# Nanobody replacements against a bacterial heavy metal sensor kinase

The target was a bacterial heavy metal sensor signal transduction histidine kinase.

Target sequence: MKSLPIVWQRLVDPEGNTCGRCGNTHESVLAAVEALKEILKPLDVAPILETREIDSESFRVDPSQSNRIWIAGKPIEEWLDAKVSSSCCDTVCEGAHCRTLEIGDRTFEVIPPGMVIKAALIAASKMVDSAKRAGGCACDTGCCTHRHSPF

Starting nanobody, numbered sequentially rather than by an antibody scheme: QVQLQESGGGLVQPGGSLRLSCAASGFTFSDYIMYWVRQAPEKGLEWVSTILPDGKIPYYKDSVKGRFTVSRDNAKNTLYLQMNSLKPEDAAQYYCAKMDLDDDKSFKNPESRGQGTQVTVSS

Computed backbone of the complex, before any changes:
Amino acid sequence: MKSLPIVWQRLVDPEGNTCGRCGNTHESVLAAVEALKEILKPLDVAPILETREIDSESFRVDPSQSNRIWIAGKPIEEWLDAKVSSSCCDTVCEGAHCRTLEIGDRTFEVIPPGMVIKAALIAASKMVDSAKRAGGCACDTGCCTHRHSPF
Amino acid sequence: QVQLQESGGGLVQPGGSLRLSCAASGFTFSDYIMYWVRQAPEKGLEWVSTILPDGKIPYYKDSVKGRFTVSRDNAKNTLYLQMNSLKPEDAAQYYCAKMDLDDDKSFKNPESRGQGTQVTVSS
Repeated sequence: MKSLPIVWQRLVDPEGNTCGRCGNTHESVLAAVEALKEILKPLDVAPILETREIDSESFRVDPSQSNRIWIAGKPIEEWLDAKVSSSCCDTVCEGAHCRTLEIGDRTFEVIPPGMVIKAALIAASKMVDSAKRAGGCACDTGCCTHRHSPF
Repeated sequence: QVQLQESGGGLVQPGGSLRLSCAASGFTFSDYIMYWVRQAPEKGLEWVSTILPDGKIPYYKDSVKGRFTVSRDNAKNTLYLQMNSLKPEDAAQYYCAKMDLDDDKSFKNPESRGQGTQVTVSS
């Protein structure tokens, strides 16, 4: 079984609290992982969620590191061709601007499950292609036709 | 407003084939993941197949892999499901659905789907 790593990182203060948008993104990531388990099961790929915390000092240095998602080692915005931007966050609005994602003319403070699912499906498709290429055609100068690959 | 219209269902014998179509309008079709779900009588929705926006990467439920082929024509705003080697357990109402990036629902309860088309496999 191959793993599709999904990493979600957020600020946790010394009292163990995080902001509302990070809490809502957590729910989104959980929902996305459950859907992905069903979709990816036939490919023998398991989505594996890792949550990471940053402290208030790290957040103060770089607020954009909170509410951040990587899929297969790549930031979610790269998979989605999205832009990272910022908006004032209620729990950390002491001059801080928290991470948002922009797609087209839409801005997302909470990352919805559909974004996570889309990015993960793109990433998973590349994992399957790479595995087939690596286990691949042993033809002489020309490889076997890739049309016989299941994907 | 989003509109999805499924067609191509019907009655077939086991081992037969059908091709479902889904005409889409009211959104930029080529921007969205599209998928098929189905519902047998007195059962919940069951995911069948998903295809990424560019039409190159399909995903299938294990029980239909190798028998069903999902495809899309972004120039015609149409989603397809070619169903071969049909079995009695494939009999269901089939729906196409649009995956919204900005909604908090999973594909198990699609917010945007059509009225469906019935596939019946006679025993």

All structures and binding outcomes described here were predicted by computation, and none came from an experiment.

## P53D

The first mutant replaced binder P53, a CDR2 residue with no lasting contact with the target. The modelled interaction got stronger, and P53D was carried forward into the running best. The new aspartate formed a salt bridge with target K118. The gain probably came from placing a negative charge beside that lysine, which proline could not do.

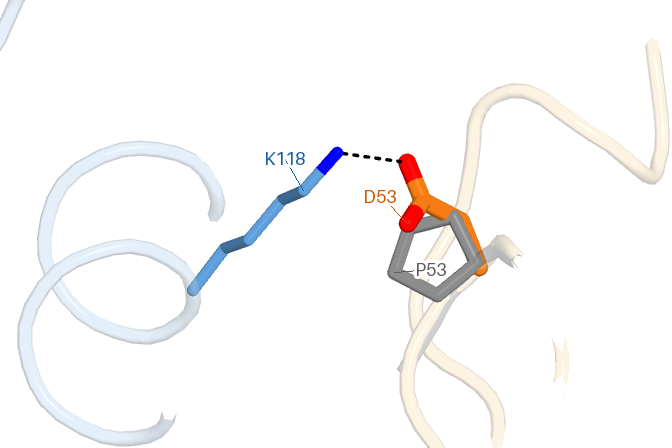
P53D beside target K118, with the old side chain in gray, the new one in orange and the target residue in blue. In every panel, a dashed line is a polar contact in that particular model; the text follows the consensus of the predictions, so the two can differ.

## I57V

Binder I57, also in CDR2, rested against target S125. Shortening it to valine left predicted binding about the same, and the running best kept isoleucine. Valine still reached S125, so the extra carbon appeared to contribute little.

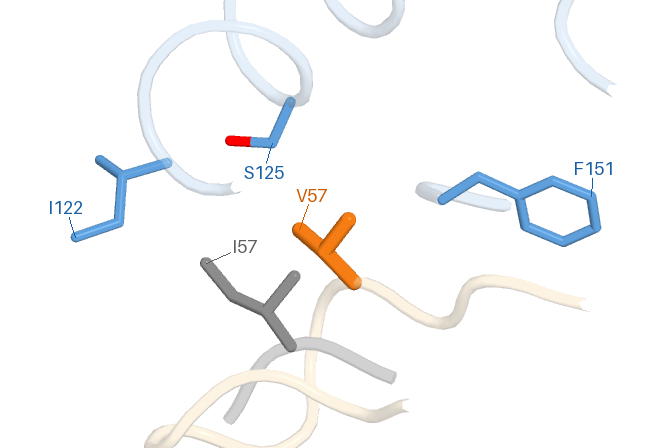
I57V with target I122, S125 and F151.

## F107Q

In CDR3, binder F107 lay against A35 and I39 on a target helix. Its replacement by glutamine brought a large predicted loss and was dropped. Q107 held no steady contact, and the salt bridge from binder K108 to target E38 also disappeared. A polar amide was probably a poor substitute for a ring covering nonpolar side chains.

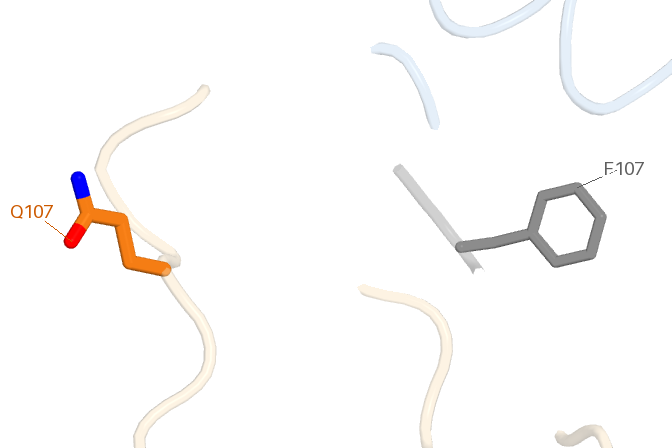
F107Q, with the old binder overlaid on the new pose and no target residue near enough to draw.

## D100K

This replacement reversed the charge of binder D100, a CDR3 residue that only grazed target G114. The modelled interaction was essentially unchanged, so aspartate stayed. Lysine made the same marginal contact, suggesting that this side chain was too little engaged for its charge to matter.

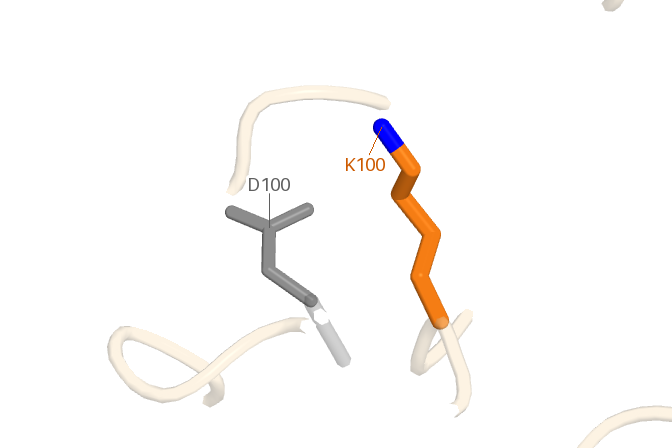
D100K, with no target residue close enough to be shown.

## F107R

Arginine took the place of binder F107, which had contacted target A35 and I39. The mutant was expected to be a weaker binder than the running best and was set aside. R107 found no stable partner, and binder K108 lost its salt bridge to target E38. Although arginine is long, its charged tip likely suited the nonpolar patch poorly.

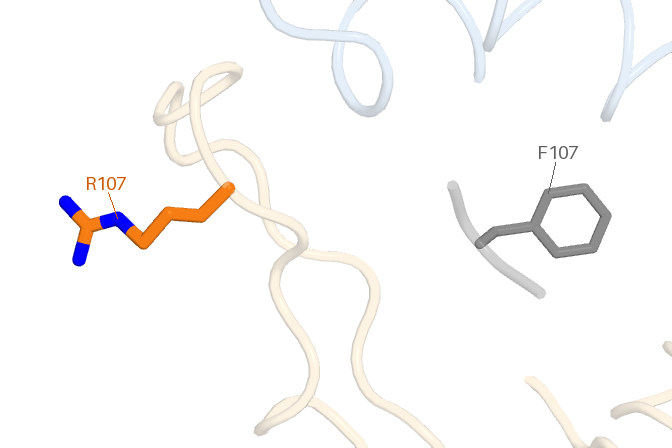
F107R, with the old binder superimposed on the new pose and no target residue within drawing range.

## F107G

Glycine removed the binder side chain that had covered target A35 and I39. The predicted loss was large, and F107 was retained. The mutant could not be placed on the target with confidence, so its contacts were unknown. Lost nonpolar contact and a more flexible CDR3 were both plausible causes.

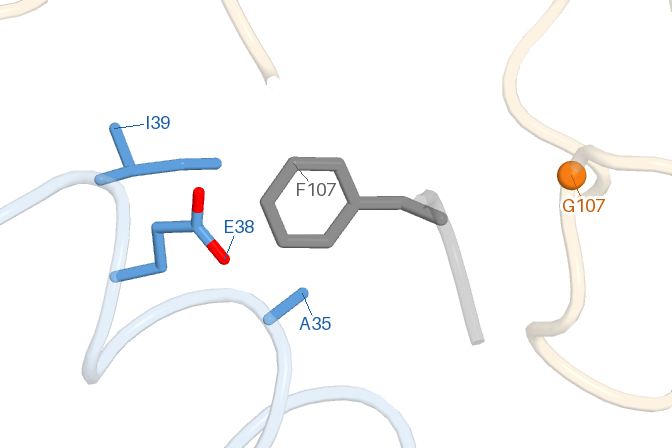
F107G laid onto the earlier design's pose, with target A35, E38 and I39.

## Y59M

Binder Y59 in CDR2 sat among target I39, L40, L43 and L121 and hydrogen-bonded to the backbone of L121. With methionine there, the modelled interaction got much weaker, and the running best stood. No reliable pose emerged. Methionine is hydrophobic but has neither a ring nor a hydroxyl, so the site seemed to need more than a nonpolar chain.

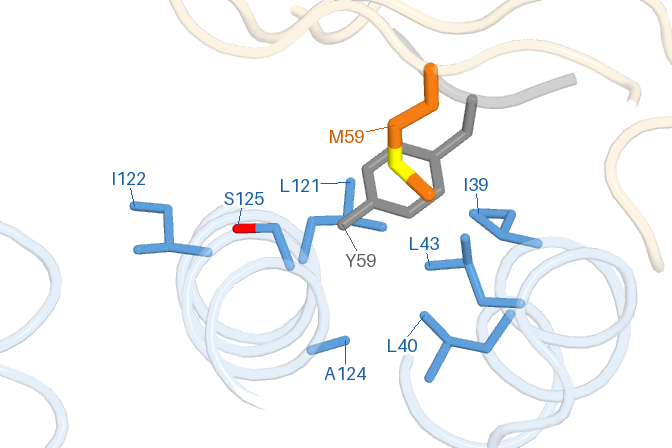
Y59M among target I39, L40, L43, L121, I122, A124 and S125.

## D53N

Binder D53, the salt-bridge partner of target K118, was changed to asparagine. The result was a predicted loss, so aspartate remained. N53 only brushed the lysine. Because asparagine is similar in size but neutral, the comparison pointed to charge as the useful property at this position.

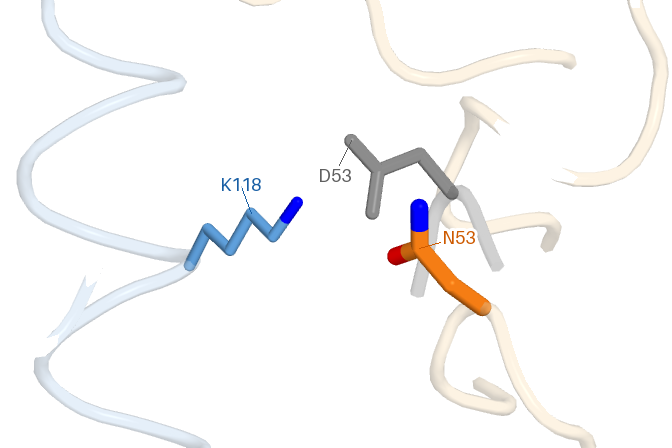
D53N next to target K118.

## F107M

Methionine replaced the binder F107 ring that lay on target A35 and I39. Predicted binding held roughly level, and the running best kept phenylalanine. M107 maintained the contact with I39, though not with A35. A sizeable hydrophobic side chain reaching I39 was apparently enough, even without an aromatic ring.

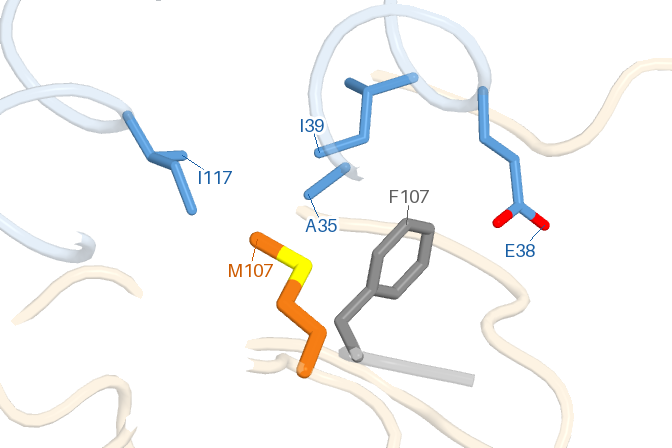
F107M with target A35, E38, I39 and I117.

## K105S

Binder K105 in CDR3 had no consistent target contact. Serine there produced neither a clear predicted gain nor a loss and was not adopted. S105 lightly touched target P113. Elsewhere, binder K61 took over from K108 in pairing with target E38, binder K65 met target P42, and binder F107 lost target A35. These changes may have offset one another.

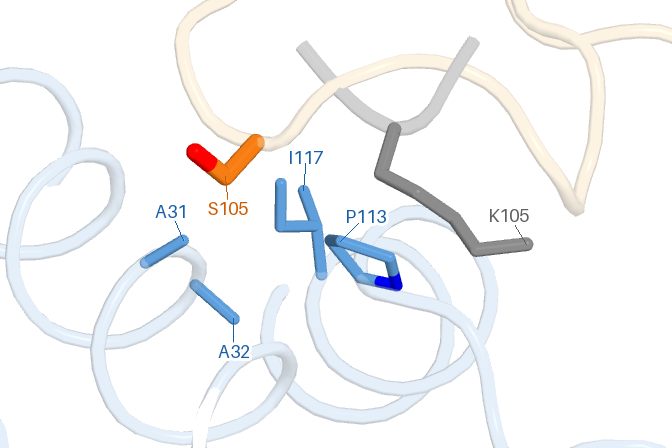
K105S, with the old binder overlaid on the new pose, near target A31, A32, P113 and I117.

## F107S

This mutant put serine in place of binder F107, the neighbour of target A35 and I39. The modelled interaction weakened, and the replacement was discarded. S107 made no persistent contact, probably being too short and polar to cover the patch. No other contact was lost, which suggested that the hydrophobic contact mattered in itself.

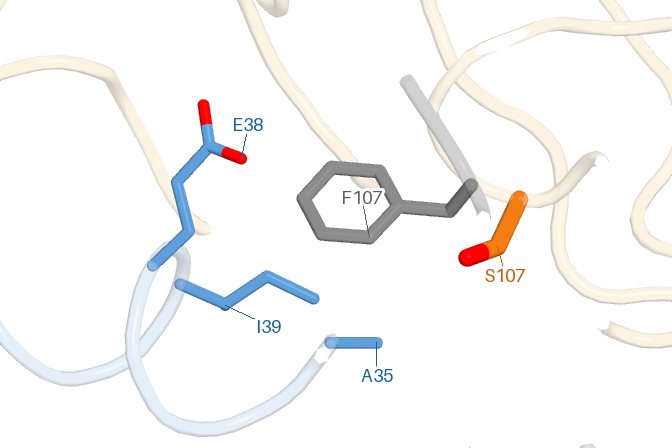
F107S facing target A35, E38 and I39.

## Y59W

Tryptophan was tried at binder Y59, which contacted target I39, L40, L43 and L121 and hydrogen-bonded to the L121 backbone. This mutant was expected to be a far weaker binder, so tyrosine stayed. Its pose was too uncertain to read contacts from. The larger ring may not have fitted, and, like methionine, tryptophan lacked the hydroxyl that could reach the target backbone.

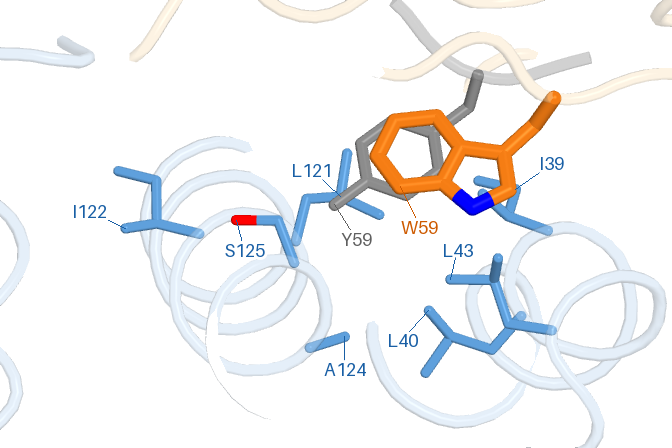
Y59W among target I39, L40, L43, L121, I122, A124 and S125.

## D104K

Binder D104, a CDR3 residue without a steady target partner, was changed to lysine. A predicted gain followed, and D104K joined P53D in the running best. K104 lay against target E27. Exchanging a negative charge for a longer, positive side chain near that glutamate probably improved both reach and charge complementarity.

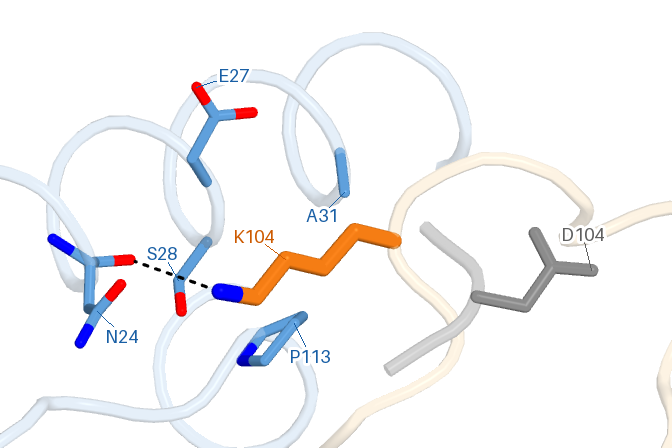
D104K, with the old binder overlaid on the new pose, beside target N24, E27, S28, A31 and P113.

## S106P

Nearby in CDR3, binder S106 made no lasting contact with the target. Proline strengthened the modelled interaction, and this mutant became the running best. P106 settled against target A35, and binder L101 gained a backbone-to-backbone hydrogen bond with target G114, although the salt bridge between binder K108 and target E38 was lost. Proline may have helped by adding nonpolar surface and by holding the loop in a suitable shape.

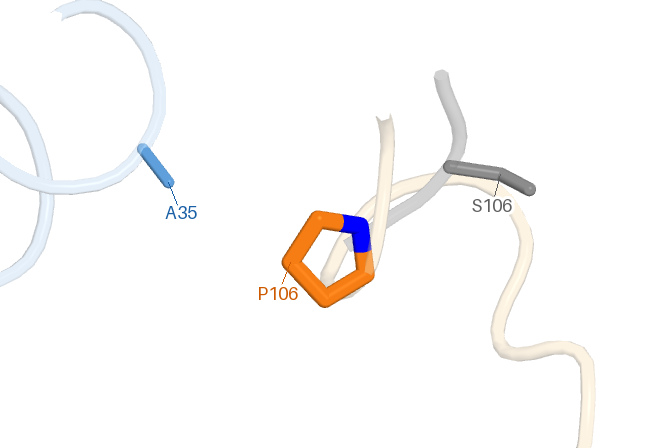
S106P at target A35, with the old binder superimposed on the new pose.

## M99F

Binder M99 in CDR3 touched target I117. Replacing it with phenylalanine gave a predicted loss, and methionine was kept. F99 contacted target G114 as well as I117, and binder K61, K65 and L101 gained contacts with target E38, P42 and M115, respectively. However, binder L101 came away from target F108 and P112, and binder D53 no longer lay closely against target K118. The rigid ring may have disturbed neighbouring contacts worth more than those it added.

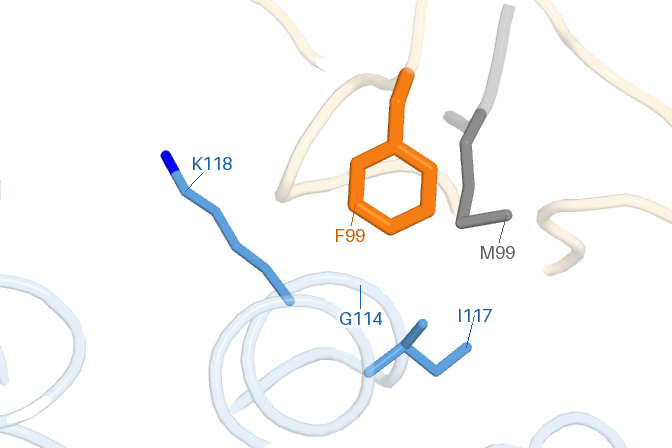
M99F with target G114, I117 and K118.

## I57L

Leucine replaced binder I57, which leaned on target S125. There was no appreciable change in predicted binding, and the running best was left alone. L57 reached target I122 as well as S125, while binder Y59 lost its contact with target L40 and its hydrogen bond to the S125 backbone. Together with the valine mutant, this suggested a position tolerant of similar aliphatic side chains.

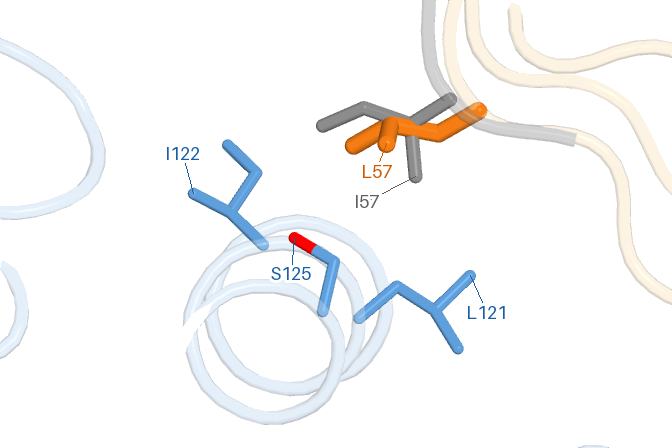
I57L beside target L121, I122 and S125.

## F107K

Binder F107, still against target A35 and I39 in the running best, was changed to lysine. The modelled interaction became far weaker, and the mutant was dropped. K107 only skimmed target P113, and the binder shifted on the target. Binder K61, M99 and L101 gained contacts with target E38, G114 and M115, respectively. Meanwhile, binder D53 lost its close fit against target K118, binder Y59 its hydrogen bond to target S125, and binder L101 its contact with target P112. Putting a charge in place of a hydrophobic anchor seemed to unsettle the wider interface.

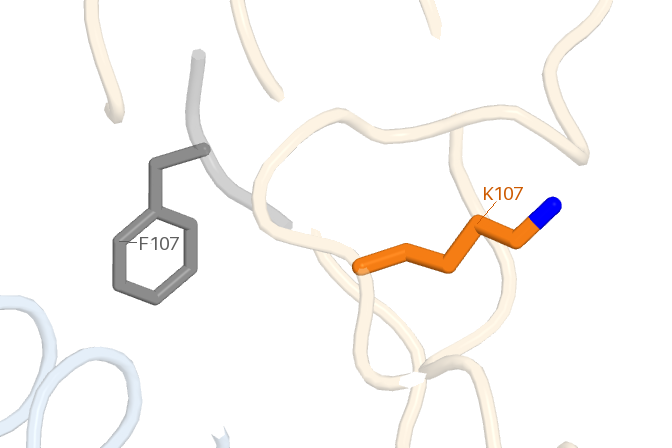
F107K, with the old binder overlaid on the new pose and no target residue near enough to show.

## F107R alongside K104 and P106

Arginine was tried again at binder F107, the partner of target A35 and I39, now in a running best that included D104K and S106P. The predicted loss was large, and phenylalanine stayed. R107 had no steady contact and the pose moved, loosening binder D53 against target K118 and taking binder L101 off target F108 and P112. A charged group again appeared unsuited to the patch. The shift might explain why the penalty exceeded that of the earlier arginine mutant.

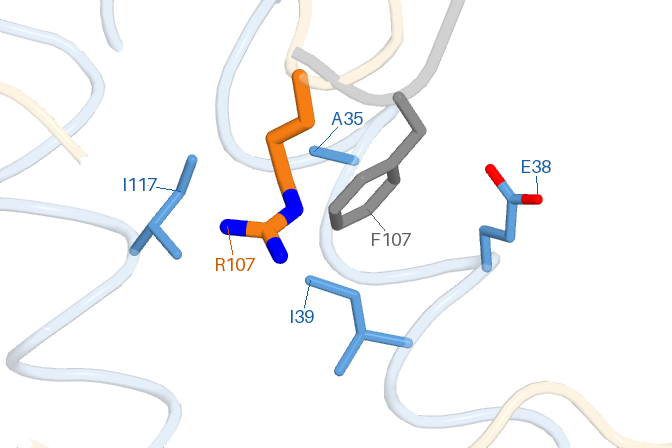
F107R with target A35, E38, I39 and I117.

## The overall best: P53D, D104K and S106P

Sequence of the best design: QVQLQESGGGLVQPGGSLRLSCAASGFTFSDYIMYWVRQAPEKGLEWVSTILDDGKIPYYKDSVKGRFTVSRDNAKNTLYLQMNSLKPEDAAQYYCAKMDLDDKKPFKNPESRGQGTQVTVSS

This design was expected to be a much stronger binder than the starting nanobody, and its interface was predicted with confidence. In that model, binder D53 formed a salt bridge with target K118, binder K104 formed one with target E27 while touching A31, and binder P106 rested on target A35.

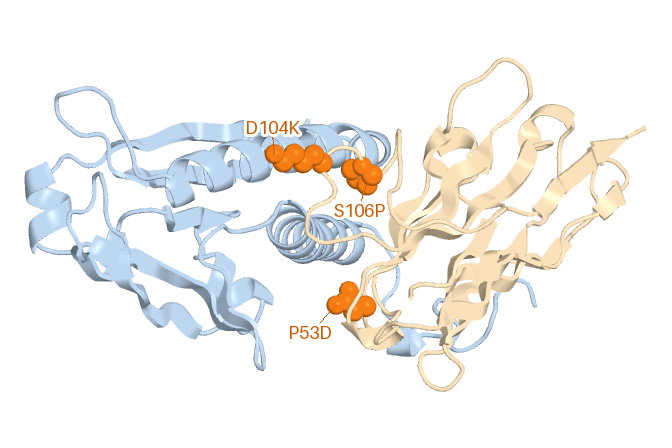
The whole complex, with the target in pale blue, the binder in pale orange and the side chains from P53D, D104K and S106P as orange spheres.

## What the predictions favored for this target

The predictions favored a binder that covered a largely helical, nonpolar surface and matched the charges beside it. Binder positions 59 and 107 were the most sensitive of those tested. At 59, tyrosine combined contact with target I39, L40, L43 and L121 with hydrogen bonds to the target backbone. At 107, a large hydrophobic residue against target I39 was preferred, with phenylalanine and methionine performing about equally.

Around these anchors, the models favored a negative charge at binder 53 for target K118, lysine at 104 for target E27, and proline at 106 against target A35. Binder I33, W47, L52, D62 and L101 also contacted the target, but they were never varied, so their preferences remained unknown. The replacements tried at binder 57, 100 and 105 made little predicted difference.

The choices to avoid, by these predictions, were glycine and polar or charged residues at binder 107, methionine or tryptophan at 59, a neutral residue at 53, and phenylalanine in place of the flexible methionine at 99.